# Shaping a minibinder against an NlpE-like protein

Our target was an NlpE-like protein, or possibly one domain of it, with this sequence: MSKLKIGSLLLFLFLGLNHGFSQTYKFKTTGLSVSVKEGKGKFGDWSELKPVSILVNLDTNKNRIVIYSEVIQLFEIIESLPVEESTTDLVYPFVCKDNNGEDCTLSFITRKKQDNRKQLYVKYEDRVFAYNIVNFE

The site ran across its strands and adjoining loops, mixing exposed hydrophobic side chains with charged ones. The binder was a helical protein of 72 residues, which began as: MSSLEEKIEKYYAKQFKELQKKHGLSDEDIEELKQDLVDFAEKQGLKDVSFLFIIRTALSLYREVKKKKKRR

Predicted starting complex, target first:
């Protein structure tokens, strides 16, 4: 017998609980590197790490992530994917659309074996921006 | 309003209007975004010039990496 309707009920309850638990989280970037996909579908070497000091704001209540670069990037969160945890990484992935409506995945990462340092990956189909980040306020 | 705050608002005024249109943001949303940026810049002790240089790196880096890959 189908008990899949219980899962739908739990989804409604989950949405109600999330409404009461919204938070904003601020980070400061300390570095940026980029990898670009080559014509054969393989991402190339990471560029030289550049020092950057940029505000990043994650607002889970309003479903947005804002990166305050020269052109302010606002990412609309379409879906918060399940948290991924391994022995080396803790990953919070968000499926997003950027200012131009392009699909991307933003992942907040804690590198557990590297003194819990944090990164933000902004991944497109053909390019990945990797930010080193620290908590800010 | 501080000199840094005025420069940030002037530099980003057009972008905030464009973001508001593209994403259907309220005036309150825009004010929050502005205040977050101003607060960040003040807490970092930024002066006008170095702030702009640091911000430009992301687009410049992407373009350089992409151009290098196309050289062959």
């Amino acid at each position: 017998m189908s008990k899949l309707k219980i899962g739908s009920l739990l989804l409604f309850l989950f949405l109600g609980l999330n409404h009461g638990f919204s938070q904003t989280y601020k980070f400061k970037t300390t570095g940026l590197s980029v990898s670009v996909k080559e014509g054969k579908g393989k991402f190339g070497d990471w560029s030289e790490l550049k020092p950057v000091s940029i505000l990043v704001n994650l607002d889970t209540n309003k479903n947005r992530i804002v990166i305050y670069s020269e052109v302010i990037q606002l990412f609309e969160i379409i879906e918060s994917l399940p948290v991924e945890e391994s022995t080396t990484d803790l990953v919070y992935p968000f499926v997003c659309k950027d200012n131009n409506g392009e699909d991307c995945t933003l992942s907040f990462i804690t590198r557990k074996k590297q003194d819990n340092r944090k990164q933000l990956y902004v991944k497109y189909e053909d390019r990945v921006f990797a930010y080193n980040i620290v908590n800010f306020e | 309003m501080s000199s840094l705050e005025e420069k940030i608002e002037k530099y980003y005024a057009k972008q905030f209007k464009e973001l508001q249109k593209k994403h259907g943001l309220s005036d309150e949303d825009i004010e929050e975004l502005k205040q977050d940026l101003v607060d960040f810049a003040e807490k970092q002790g930024l002066k006008d010039v170095s702030f702009l240089f640091i911000i430009r790196t992301a687009l410049s880096l992407y373009r350089e990496v992409k151009k290098k890959k196309k050289r062959r």

Binder helix 1 lay along target Ile72 and Leu74, while helix 2 set Phe40 against target Ile54, Leu55 and Phe136. The loop after helix 3 passed target Glu70, and helix 4 covered target Val34, Val36 and Phe129.

Every structure and outcome here was predicted by a model, so each is plausible but untested. A script made the replacements, always in the best design so far, the incumbent.

## Hydrophobic patches beneath the helices

The first mutant combined Leu19Asp, Leu37Pro and Val65Ala, and it badly underperformed the starting design in silico. The original side chains had rested on target Ile72, Tyr68 and the Val34–Val36 patch, respectively, whereas the mutant could not be placed reliably at all. A charge against a greasy surface, a proline within a helix and a shortened side chain could each have contributed.

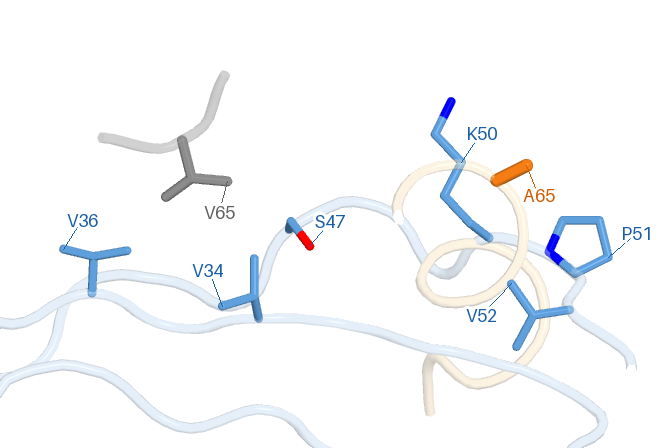
Val65Ala, overlaid on the earlier pose near target Val34 and Val36, with the old side chain gray, the new one orange and target residues blue. Throughout, dashed lines are the polar contacts of just the one model drawn; a bond that most other predictions lack is treated as absent in the text.

Ile55Asn with Leu61Tyr outperformed the starting design in silico. Binder Tyr61 still lay against target Leu32, Val34 and Lys50, but added hydrogen bonds to Ser47 and the Glu48 backbone. A ring with a polar tip plausibly suited this edge of the hydrophobic patch. Binder residue 55 also shifted from target Ser69 and Glu70 to Val52, so the credit could not be divided. Both replacements were carried forward.

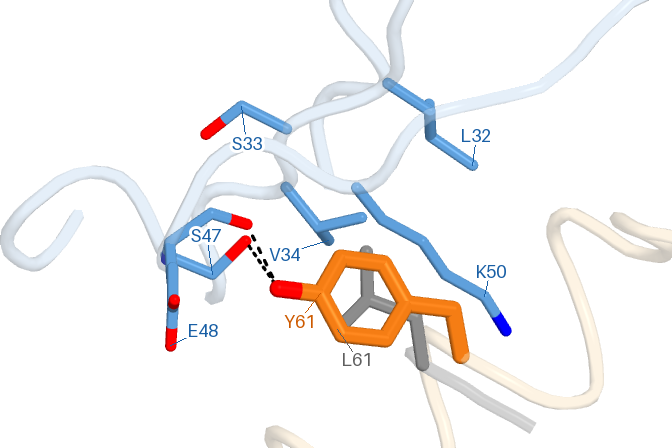
Leu61Tyr among target Leu32, Val34, Ser47, Glu48 and Lys50.

## Around target Lys28, Glu70 and Arg127

Tyr11Phe, Gln44Glu and Phe53Lys together performed about like the incumbent in silico and were not kept. Binder Glu44 gained a salt bridge to target Lys28. Meanwhile, binder Phe11 lacked the hydroxyl for a hydrogen bond to target Glu70, and binder Lys53 only grazed that glutamate, where the old ring had rested. Gains and losses may have cancelled.

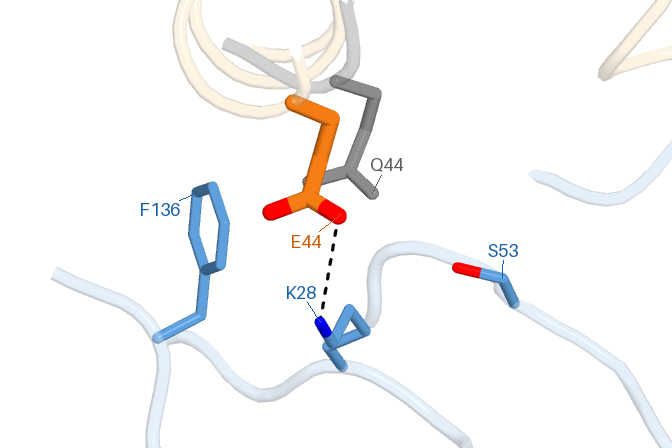
Gln44Glu beside target Lys28, Ser53 and Phe136.

Next came Arg56Lys, Leu59Glu and Arg71Leu, which outperformed the incumbent in silico. By then binder Arg56 merely brushed target Lys50, and lysine instead formed a salt bridge with target Glu70. Binder Leu59 had scarcely reached target Phe129, whereas glutamate paired with target Arg127. Binder Leu71 found target Val36, where arginine had lacked a steady partner. Putting idle positions to use probably helped, and all three replacements stayed.

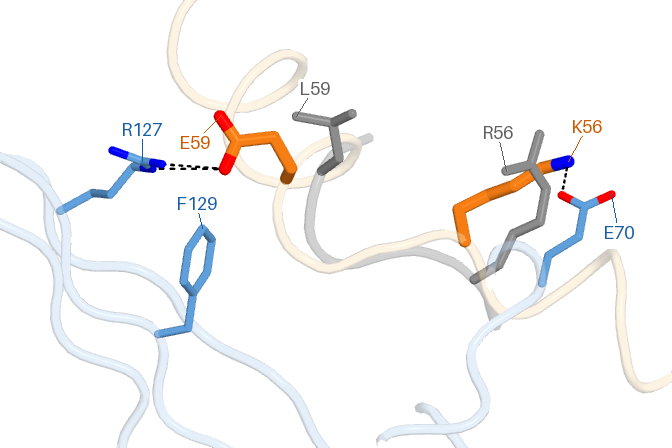
Arg56Lys and Leu59Glu with target Glu70, Arg127 and Phe129.

Pairing Gln44Glu with Tyr62Leu made no real difference in silico, so the incumbent stood. Binder Glu44 again reached target Lys28. Binder Leu62 covered the same target residues as tyrosine had, Val34, Val36, Arg127 and Phe129, suggesting that this patch did not require an aromatic ring.

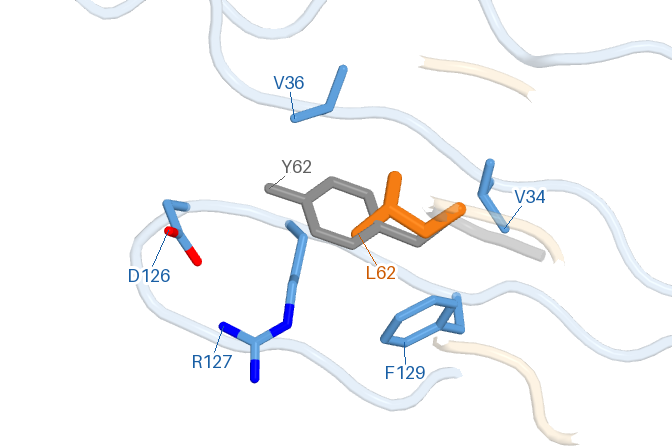
Tyr62Leu against target Val34, Val36, Arg127 and Phe129.

## Along target Tyr68 to Glu76

With Tyr12Ile, Leu37Gln and Thr57Ser, the mutant underperformed by a wide margin in silico. Binder Tyr12 had touched target Ile72 and hydrogen-bonded to the Glu70 backbone, while binder Leu37 and Thr57 had met target Tyr68 and Val71. None of the new residues held a steady contact, and the binder sat differently. Losing nonpolar contact all along this stretch may have dislodged it.

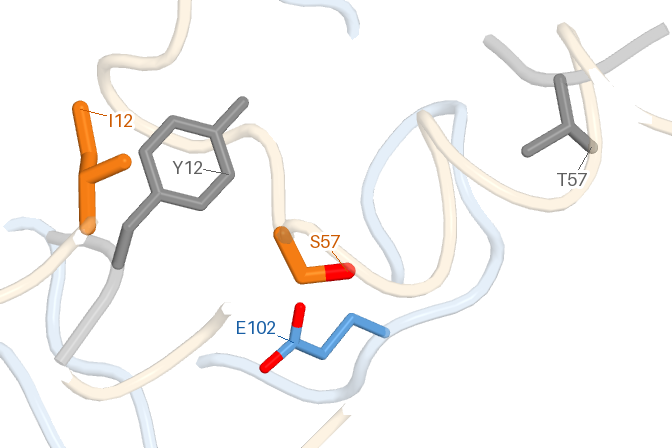
Thr57Ser and Tyr12Ile, with the old binder overlaid on the new pose and target Glu102 drawn.

Tyr11Phe, His23Ile and Gln44Glu roughly matched the incumbent in silico and were set aside. Binder His23 had hydrogen-bonded to target Glu76 and Asn99, and isoleucine simply leaned on Asn99. Binder Phe11 likewise traded a hydrogen bond for packing at target Glu70. Either those bonds mattered little, or the bridge from binder Glu44 to target Lys28 compensated.

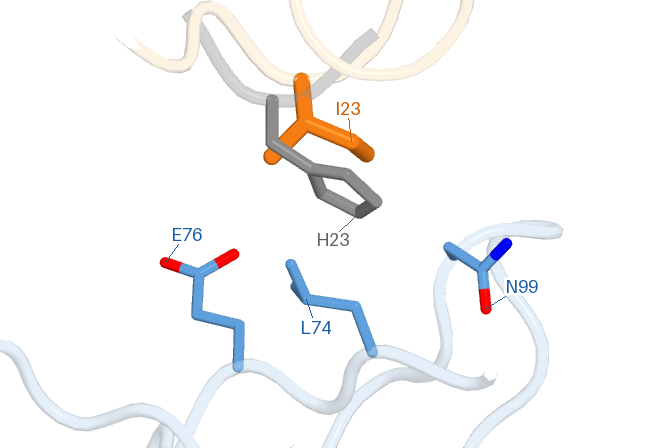
His23Ile near target Leu74, Glu76 and Asn99.

## Helix 4 and the binder's loops

The mutant carrying Leu25Pro, Leu52Met and Glu59Ala underperformed severely in silico. No dependable arrangement of the complex emerged. Alanine could not retain binder Glu59's salt bridge to target Arg127. Both leucines had made only glancing contact with the target, so any harm there may have come through the binder's fold, particularly from proline constraining a loop.

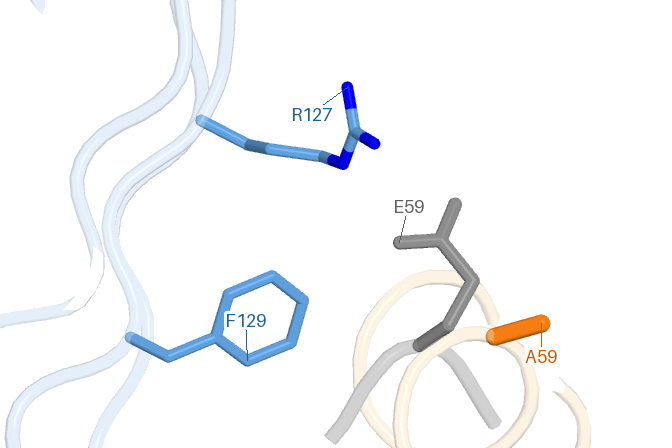
Glu59Ala with target Arg127 and Phe129.

Asn55His plus Tyr62Leu came out level with the incumbent in silico, and neither was retained. Binder His55 lost asparagine's hydrogen bond to the target Ser53 backbone and moved from Ile54 to Val52 and Ser69, but preserved a backbone-to-backbone bond with target Glu70. Binder Leu62 again kept tyrosine's partners. Binder Lys56 lost its salt bridge, with no evident net cost.

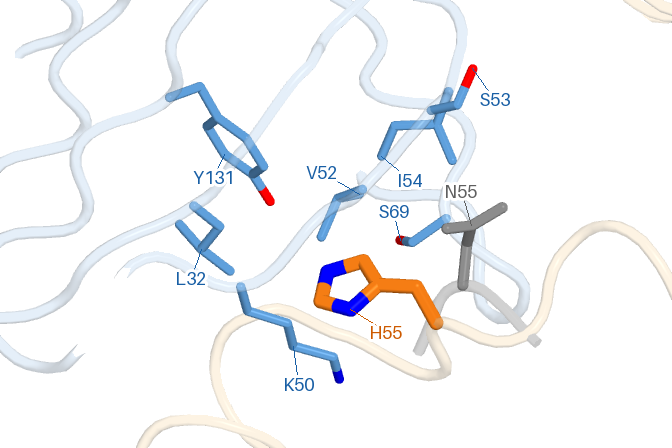
Asn55His among target Val52, Ser53, Ile54 and Ser69.

Asp29Asn, Gln44Asp and Glu59Ala underperformed in silico. Neutralizing binder Asp29 in helix 2 removed salt bridges to target Lys62 and Arg64, and binder Ala59 gave up the bridge to target Arg127. Binder Asp44 did pair with target Lys28, but apparently that could not make up for leaving the other basic residues without those acids.

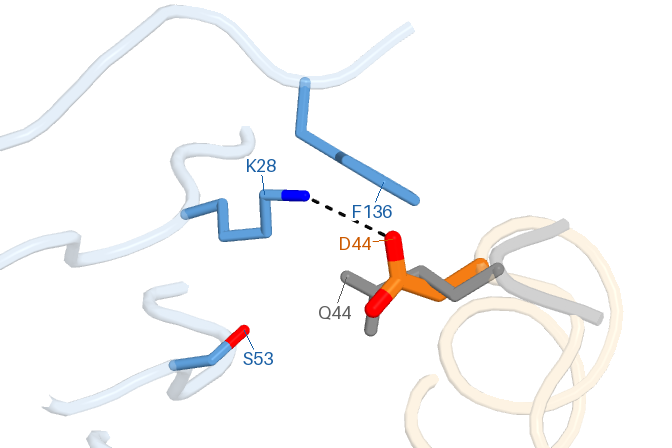
Gln44Asp beside target Lys28, Ser53 and Phe136.

Then Phe51His, Phe53Lys and Tyr62Leu outperformed the incumbent in silico, and this mutant took its place. Binder residue 51 had no lasting target contact before or after. Binder Lys53 settled against target Glu70, which phenylalanine had by then only skimmed, and binder Leu62 covered the same patch as tyrosine. These contacts hardly explained the gain. His51 was the only untried replacement, but no mutant isolated it.

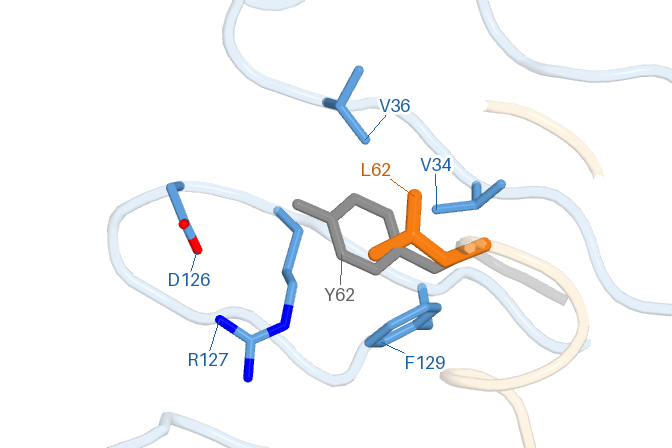
Tyr62Leu with target Val34, Val36, Asp126, Arg127 and Phe129.

Leu33Phe, Asn55Asp and Leu62Arg greatly underperformed the new incumbent in silico. Binder Arg62 abandoned target Val34, Val36 and Phe129, reaching Glu102 and Asp126 but approaching the like charge of Arg127. Binder Asp55 lost the hydrogen bonds to target Ser53 and Glu70. Binder Phe33 exchanged a backbone hydrogen bond with target Tyr68 for broader packing around it. The new salt bridges and packing seemed a poor trade for what was lost.

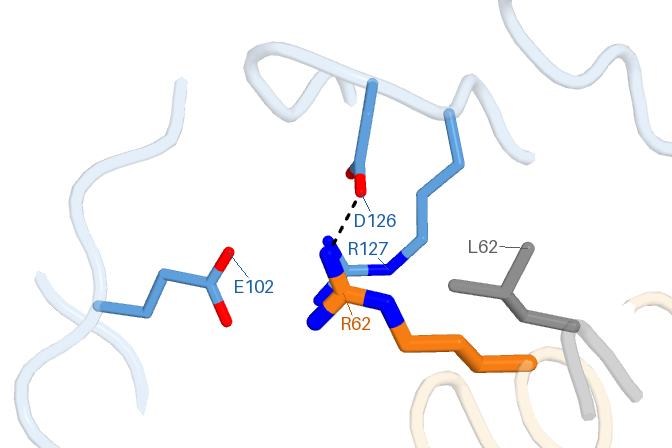
Leu62Arg near target Glu102, Asp126 and Arg127, with the old binder overlaid on the new pose.

## Target Lys50 to Leu55 and the Glu70 loop

Combining Phe40Leu, Asn55Tyr and Lys56Arg gave a mutant that underperformed heavily in silico. Binder Leu40 kept target Leu55 and Phe136 but no longer spanned to Lys28 and Ile54. Binder Tyr55 held the backbone bond to target Glu70 while losing the one to Ser53, and binder Arg56 lost lysine's salt bridge. Since similar loop bonds had been lost harmlessly before, the smaller residue 40 and the bulky tyrosine were the likelier causes.

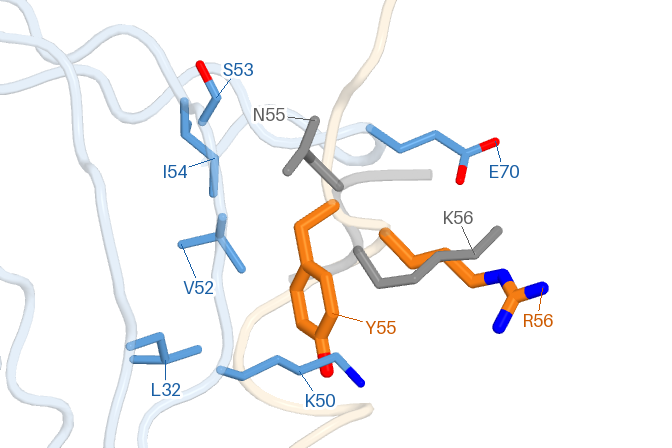
Asn55Tyr and Lys56Arg among target Val52, Ser53, Ile54 and Glu70.

Tyr11Phe, Leu33Met and Thr57Ser left performance in silico essentially unchanged and were dropped. Binder Phe11 lost its hydrogen bond to target Glu70, and binder Met33 lay against target Tyr68 in place of a backbone bond. Without threonine's methyl group, binder Ser57 hardly reached target Val71 and Gln73. This tolerance suggested that Tyr12Ile or Leu37Gln had mattered more when Thr57Ser first appeared.

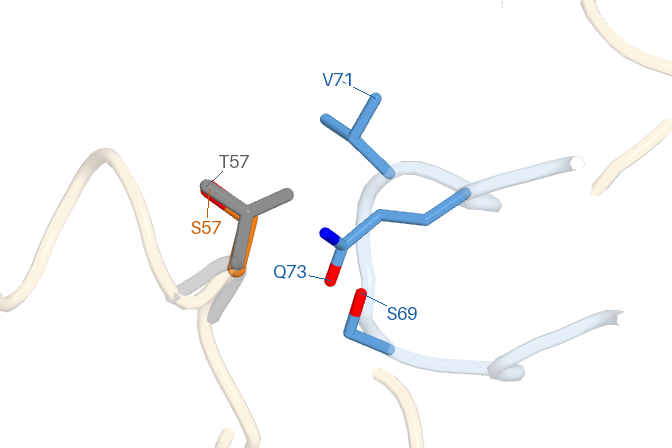
Thr57Ser near target Ser69, Val71 and Gln73.

The mutant with Glu32Gln, Lys56Arg and Ala58Gly ran about even in silico, leaving the incumbent in place. Binder Gln32 shed both an attraction to target Lys62 and a repulsion from Asp59, perhaps a fair exchange. Binder Arg56 left target Glu70 for the vicinity of positively charged Lys50, and binder Gly58 largely lost alanine's contact with target Leu32 and Phe129. The contacts did not reveal why this cost so little.

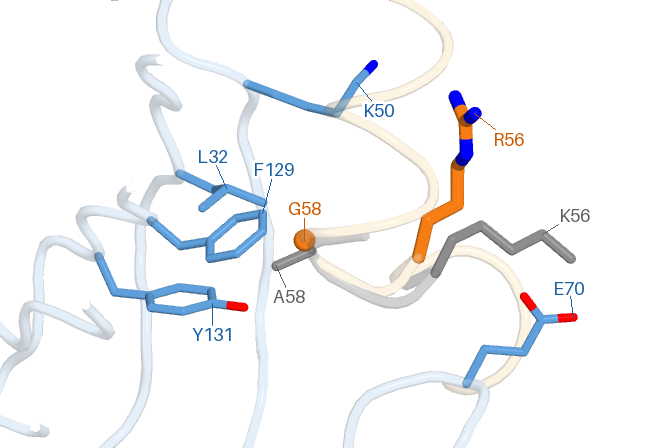
Lys56Arg and Ala58Gly with target Leu32, Lys50, Glu70 and Phe129.

Asn55Ile together with Lys56Gln underperformed in silico. Binder Ile55 lost the hydrogen bonds to the target Ser53 and Glu70 backbones, along with contact at Ile54. Binder Gln56 exchanged the salt bridge to target Glu70 for a hydrogen bond to Lys50. Because that bridge had seemed dispensable, position 55 was the more probable cause.

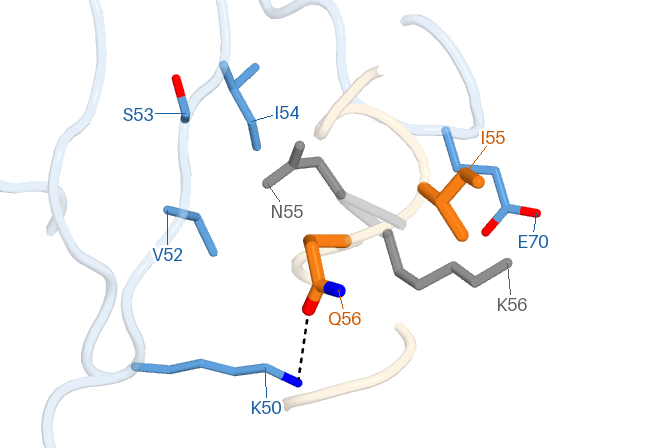
Asn55Ile and Lys56Gln among target Lys50, Ser53, Ile54 and Glu70.

Leu33Val, Gln44Glu and Lys53Arg performed on a par with the incumbent in silico and were not adopted. Binder Val33 kept the backbone bond to target Tyr68 and added packing, while binder Arg53 rested on target Glu70 as lysine had. Binder Glu44 bridged to target Lys28, which glutamine had only brushed, once more without net benefit.

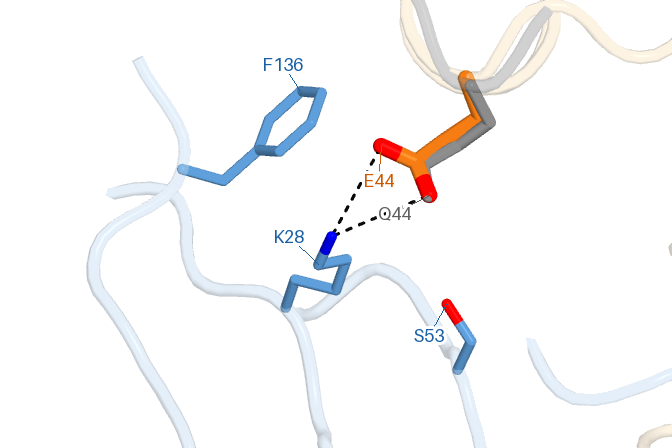
Gln44Glu with target Lys28, Ser53 and Phe136.

## The whole interface

The best design carried Phe51His, Phe53Lys, Ile55Asn, Arg56Lys, Leu59Glu, Leu61Tyr, Tyr62Leu and Arg71Leu. It far outperformed the start in silico, with a confidently predicted interface.

Its sequence was: MSSLEEKIEKYYAKQFKELQKKHGLSDEDIEELKQDLVDFAEKQGLKDVSHLKINKTAESYLREVKKKKKLR

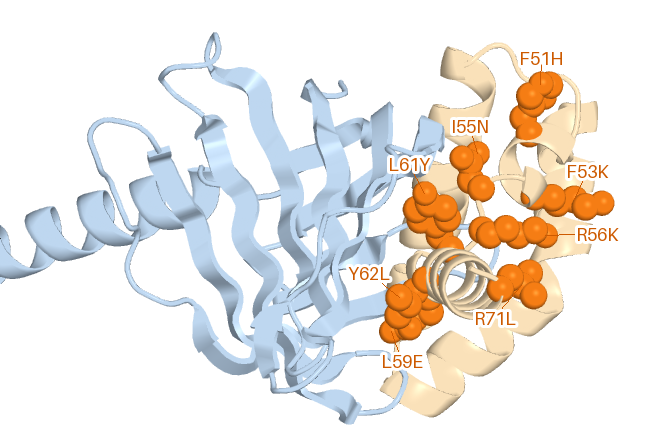
The final complex, with the target pale blue, the binder pale orange and side chains that differ from the start as orange spheres.

So what did this target want? Replacements always came in groups, so the answer for any one position remained an inference. The predictions favored broad hydrophobic coverage: binder Tyr12, Phe16 and Leu19 over target Ile72, binder Leu37 on target Tyr68, and the large ring of binder Phe40 across target Lys28, Ile54, Leu55 and Phe136. On helix 4 they favored tyrosine at 61, able both to pack and to hydrogen-bond, and leucine or tyrosine at 62.

Around those patches, they favored acids at binder 29 and 59, facing target Lys62 and Arg64, and Arg127, respectively. In the loop they favored asparagine at 55, linking the backbones of target Ser53 and Glu70, with histidine tolerated. Lysine at binder 56 suited target Glu70, though its salt bridge appeared optional, and an acid at binder 44 brought no evident gain.

The predictions argued against proline at binder 25 or 37, charged or strongly polar side chains at 19, 37 or 62, shrinking Phe40, and aspartate, tyrosine or isoleucine at 55. Overall, they favored adding polar contacts where the hydrophobic coverage stayed intact.